The target is a bacterial peptidoglycan-binding protein.

Target sequence: MEPGHMPAPNPHTALGASVGNEQTNAHADILWVKQALRDLGRYNPQRETLPFIDRMLLEAVRAYQRDRGLRVDGLLRPGGPTEACLRVECARVPRRPLP

Starting binder sequence: QSEEERLLDIKQAILSLKLMEMEKKLGPGAAVESFDYDDGTFFVDIKVPKEVVKEAERLKNEIETKLPFLNAKIVIIEKQ

Predicted starting complex, target first:
Amino acid sequence: MEPGHMPAPNPHTALGASVGNEQTNAHADILWVKQALRDLGRYNPQRETLPFIDRMLLEAVRAYQRDRGLRVDGLLRPGGPTEACLRVECARVPRRPLP
Amino acid sequence: QSEEERLLDIKQAILSLKLMEMEKKLGPGAAVESFDYDDGTFFVDIKVPKEVVKEAERLKNEIETKLPFLNAKIVIIEKQ
């Protein structure tokens, strides 16, 4: 096993770290969550998308969790139930580009 | 896209670059916690370890004073 070597990505790679208030919030993970919720019509920013948390994003995460019967905590853990639900649903809809 | 929207996009891009520079200078414990825009003002919360609070305040003041056209309100929050 090679230290630090990540498996080759597939089109829907899992989060690298947790997302939410007080979490790691890696830039790539933030963008992934924004794109996933955008695809579902739940995150509709008016301006160019940044790799930072914003209130609209956290509200969208909580609303999604509520609508899917998940724990409504505004958090996504790598491989956790919120990420898994997003991944399944996003595979069934066309991509909506982030601004 | 209107001229006003294009200008706002440019301001946002400049601010985002400055925030990324700030995160890098302050180290891995520092991060932008929220970034929002409301009525002409960008609101940014940055959480930093206690050890770098003074440097973070200095960097935020530098952005606000040298780049006032950005209309940015940056708040430094000490991590617990």

All structures here are predicted, and each verdict on binding was computed from them rather than measured.

## Variant 1: L8->W

Binder L8, in the first helix, lay against target R47. Making the edit L8->W was expected to reduce affinity sharply, so the starting design remained the template. The variant could not be placed reliably on the target; perhaps an indole is too bulky beside the arginine.

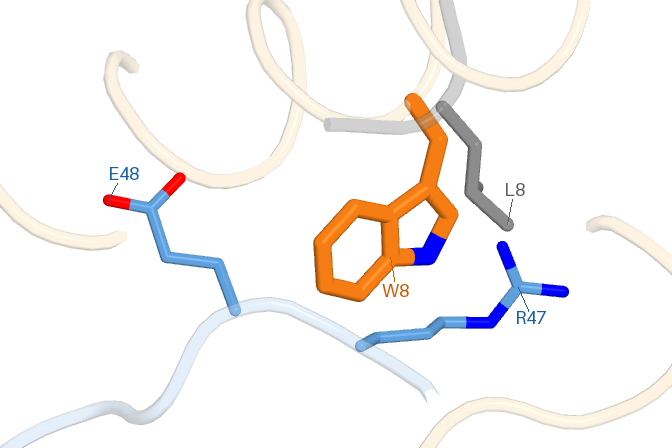
L8->W near target R47 and E48, with the old side chain gray, the new one orange and target residues blue. These views use one predicted model apiece and draw its polar contacts as dashes; only those that persist from model to model count as bonds in the text.

## Variant 2: Y37->E and D38->E

On the binder's first strand, Y37 rested against target R47, while D38 had no lasting partner. With Y37->E and D38->E, the modelled interaction got much stronger, and this variant became the template. E37 formed a salt bridge with target R47 while E38 stayed unengaged, suggesting that charge pairing at position 37 drove the gain.

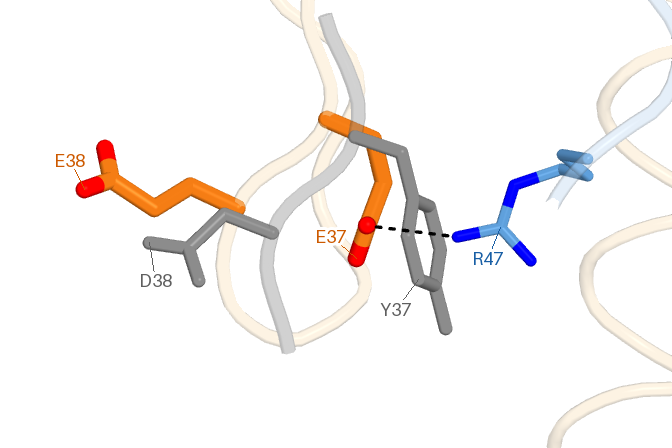
Y37->E and D38->E with target R47.

## Variant 3: Q12->R and E37->V

Binder Q12, in the first helix, touched target R47 and L50 and hydrogen-bonded to R47 and the E48 backbone; binder E37 paired with R47. Together, Q12->R and E37->V underperformed badly in silico. No dependable binding arrangement emerged, plausibly because an acid was removed and a positive charge added near the same arginine.

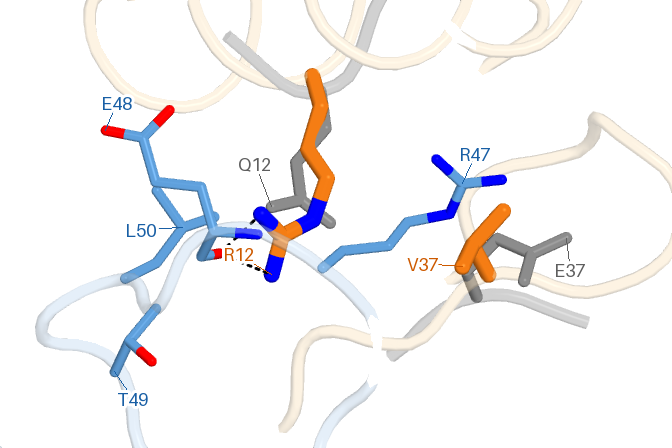
Q12->R and E37->V among target R47, E48, T49 and L50.

## Variant 4: L8->F and F35->L

Binder L8 touched target R47, while F35, on the binder's first strand, lay against target L50 and F52 and shared a backbone hydrogen bond with target I53. Combining L8->F with F35->L was predicted to be very harmful. The complex was too uncertain to interpret, and either crowding at position 8 or poorer packing at 35 could be responsible.

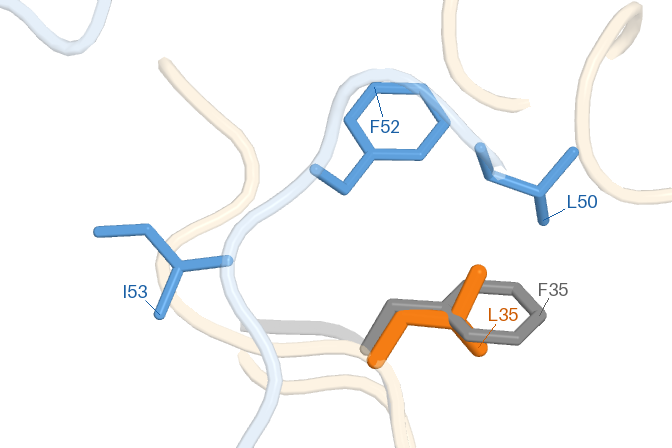
F35->L beside target L50, F52 and I53.

## Variant 5: D9->L

In the template, D9 on the first helix made a salt bridge with target R47. After D9->L, the modelled interaction got much weaker. The binder's placement became uncertain, and since leucine cannot pair with arginine, the lost charge probably contributed.

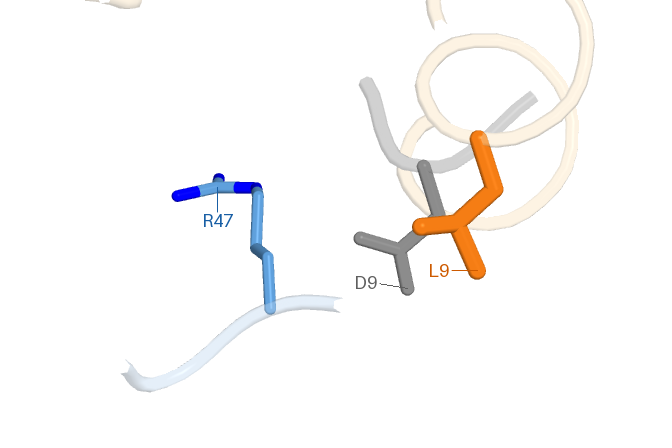
D9->L next to target R47.

## Variant 6: E37->G

The edit E37->G removed the binder strand's carboxylate that paired with target R47. A large reduction in affinity was expected. Glycine made no persistent contact, which supports a role for the salt bridge, although its flexibility may also have loosened the strand.

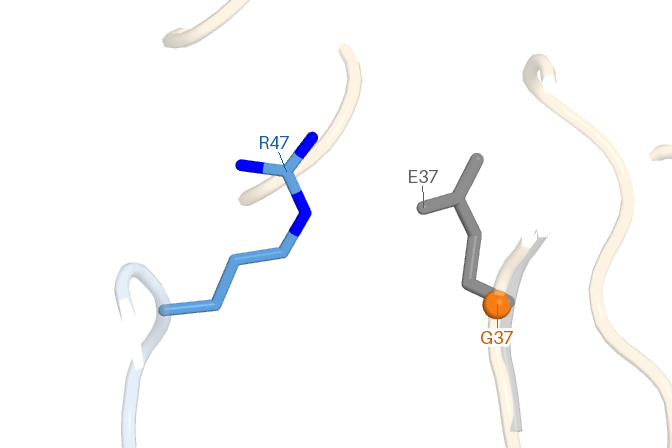
E37->G with target R47.

## Variant 7: Q12->R and T65->S

Here Q12->R replaced the binder glutamine touching target R47, E48 and L50, and T65->S changed a second-helix residue with no steady target contact. The pair underperformed the template in silico. Binder R12 kept the packing and the bond to the E48 backbone but lost the hydrogen bond to R47, while S65 stayed unengaged. Placing arginine beside arginine seems the likelier cause, though neither edit was tested alone.

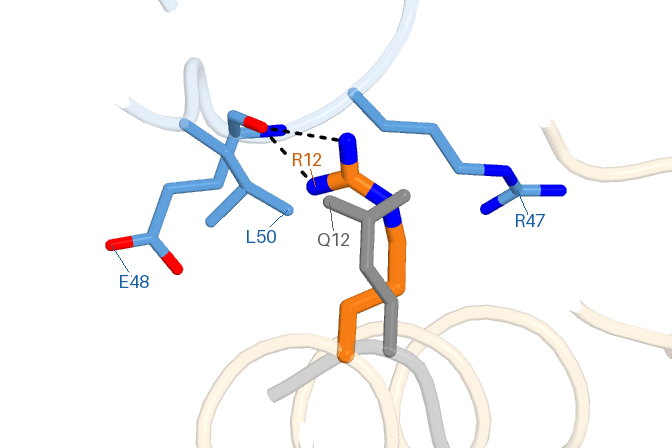
Q12->R beside target R47, E48 and L50.

## Variant 8: E23->Y and S34->D

Binder E23, in the first helix, hydrogen-bonded to target H27, and binder S34, on the first strand, only grazed target I53. E23->Y with S34->D was predicted to do considerable harm. No trustworthy complex resulted. Losing the histidine bond could matter, as could adding an acid near target D54.

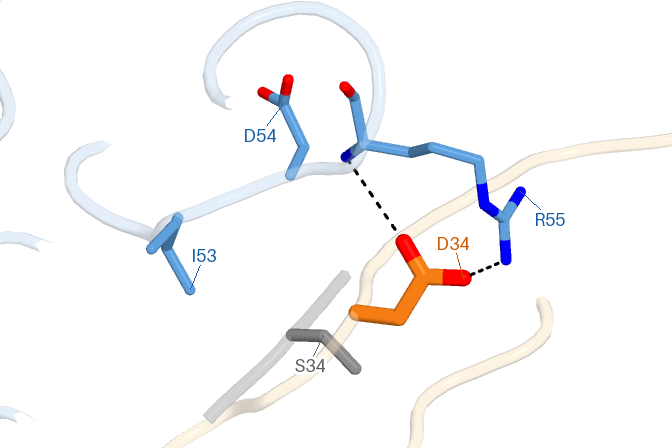
S34->D near target I53, D54 and R55.

## Variant 9: L8->I and D9->K

The edits L8->I and D9->K changed neighboring binder residues that met target R47 through packing and a salt bridge, respectively. The modelled interaction got weaker. I8 still touched the arginine, but K9 found no partner, and binder Q12 no longer leaned on R47. Charge reversal is a plausible cause, though the contacts do not explain why this cost less than D9->L.

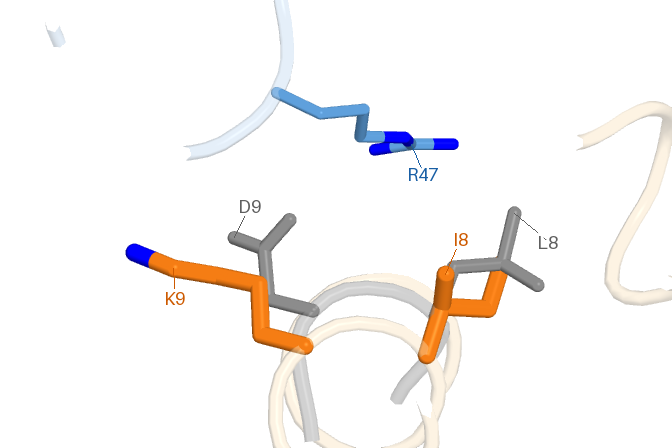
L8->I and D9->K with target R47.

## Variant 10: F35->I

F35->I put a branched aliphatic side chain where the binder's ring had met target L50 and F52. This variant fell far short of the template in silico. Its position on the target was unresolved, which suggests that hydrophobicity alone is not enough here.

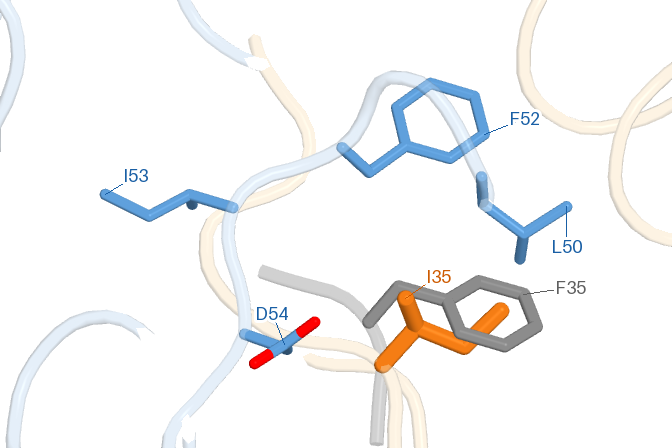
F35->I among target L50, F52, I53 and D54.

## Variant 11: E33->D and F35->M

Binder E33, on the first strand, hydrogen-bonded to the backbone of target E22, close to that residue's own negative charge; binder F35 covered target L50 and F52. E33->D with F35->M was expected to reduce affinity greatly. Yet D33 kept the backbone bond and engaged target N21, and M35 retained the phenylalanine's partners. The contacts leave the loss unexplained, though flexible methionine may fit less snugly than a ring.

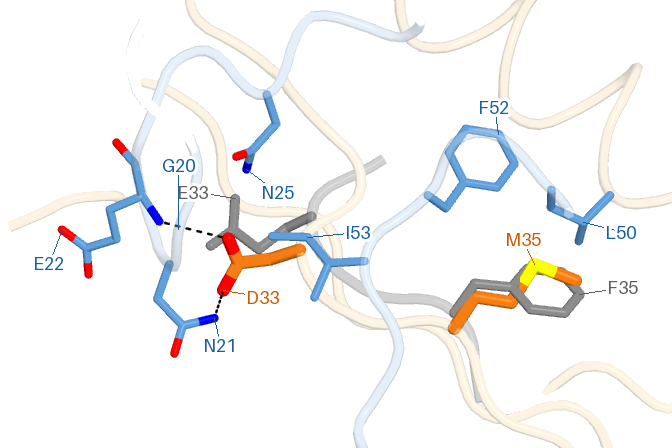
E33->D and F35->M with target residues including N21, E22, L50 and F52.

## Variant 12: E23->K

E23->K reversed the charge of the binder residue hydrogen-bonded to target H27. The edit was predicted to be very harmful. No reliable arrangement was found. Glutamate can accept a hydrogen bond from histidine whereas charged lysine cannot, which may account for the loss.

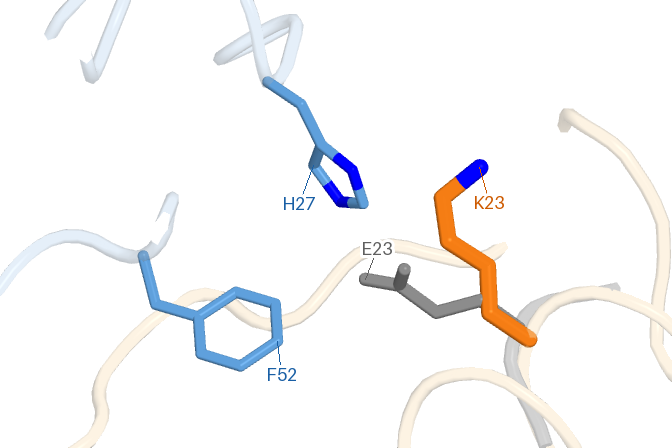
E23->K, overlaid on the earlier design's pose, near target H27 and F52.

## Variant 13: L8->Q

L8->Q put a polar amide where the binder's leucine had touched target R47. The variant outperformed the template in silico and replaced it. Q8 still lay against R47, and binder E5 gained a backbone hydrogen bond with that arginine. Elsewhere, binder E33 no longer sat close to the charge of target E22. Glutamine probably suits these charged surroundings while remaining slim enough to fit.

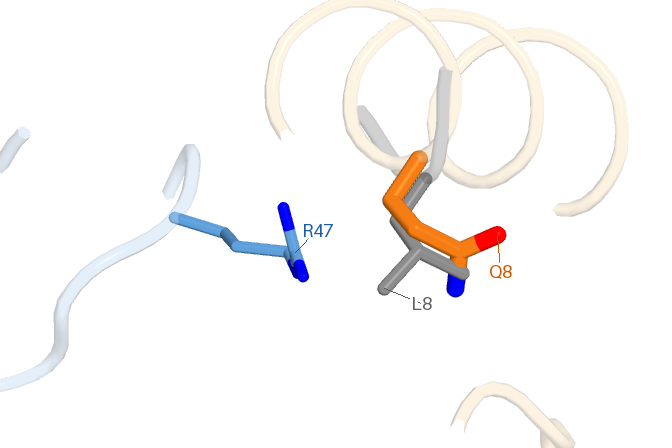
L8->Q beside target R47.

## Variant 14: E33->F and E37->W

Binder E33 bonded to the backbone of target E22, and binder E37 paired with target R47. With E33->F and E37->W, the modelled interaction became far weaker. The binder had no well-defined placement; trading both acids for large rings presumably sacrificed their polar contacts, but the two effects cannot be separated.

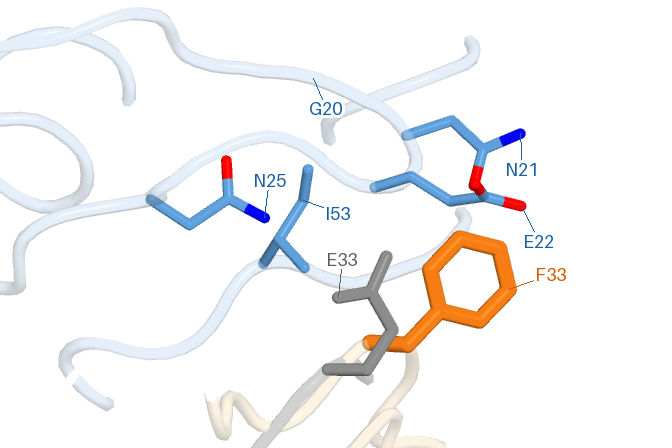
E33->F near target G20, N21, E22, N25 and I53.

## Variant 15: E38->D

In this template, binder E38 formed a salt bridge with target R55. Shortening it through E38->D was predicted to be harmless but brought no gain, so the template stood. D38 lost the bridge, while binder K47 came to rest against target E22 and binder E33 moved near that residue's charge. The bridge appears dispensable, which points to Y37->E as the useful edit in variant 2.

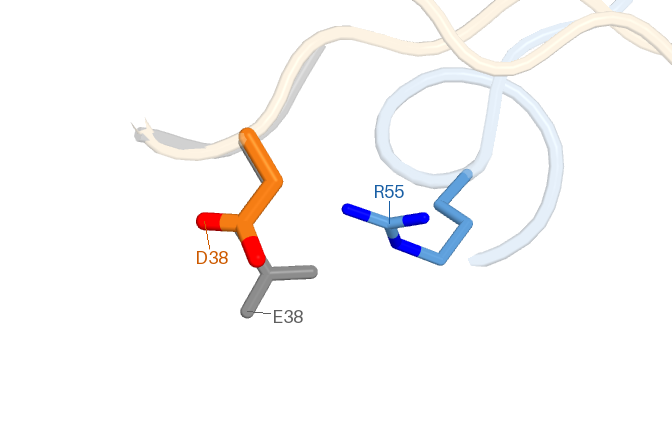
E38->D with target R55.

## Variant 16: F35->L

Now made alone, F35->L replaced the binder ring lying against target L50 and F52. It was expected to reduce affinity substantially. L35 kept its contact with target F52 and the backbone bond to I53 but no longer reached L50, and binder E33 again approached the charge of target E22. Leucine seems too small to span this patch.

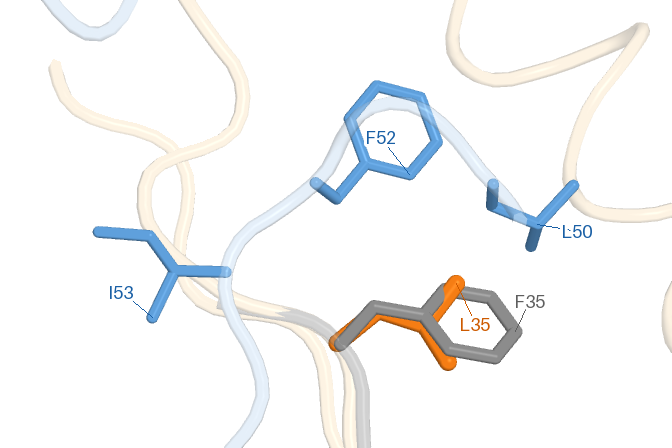
F35->L against target L50, F52 and I53.

## The best design and what the predictions favor

Variant 13 ranked best, carrying L8->Q, Y37->E and D38->E, and it far outperformed the starting design in silico.

Final binder sequence: QSEEERLQDIKQAILSLKLMEMEKKLGPGAAVESFDEEDGTFFVDIKVPKEVVKEAERLKNEIETKLPFLNAKIVIIEKQ

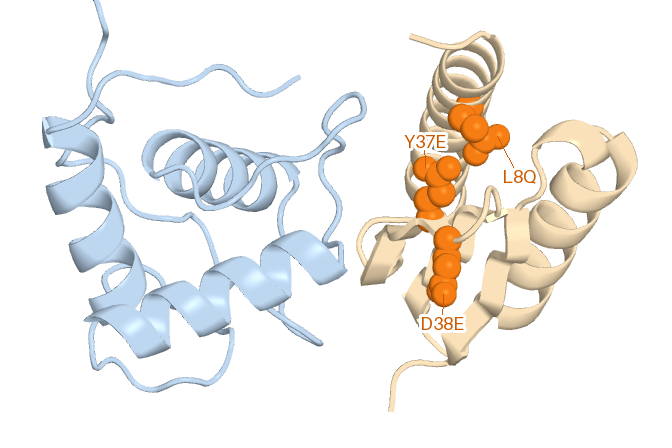
The final complex, with the target pale blue, the binder pale orange and side chains that differ from the start as orange spheres.

Around target R47, the predictions favor acidic and polar partners: carboxylates at binder positions 9 and 37, and glutamines at 8 and 12. Variants with large rings or positive charges here fared worse.

At target L50 and F52, they favor phenylalanine at binder position 35, whose backbone also bonds to target I53. Binder S16, L19, M20 and V32 completed this packing but were never varied. Leucine and isoleucine were poor substitutes for F35, and the variant containing methionine also did badly.

Elsewhere, the models favor glutamate at binder position 23, facing target H27, and accept either acid at 38. Binder D36 paired with target R55, and binder E33 and K47 met target E22, though their individual contributions were not isolated. Above all, the predictions advise against stripping acids from around target R47 and H27, or giving up the binder's ring at position 35.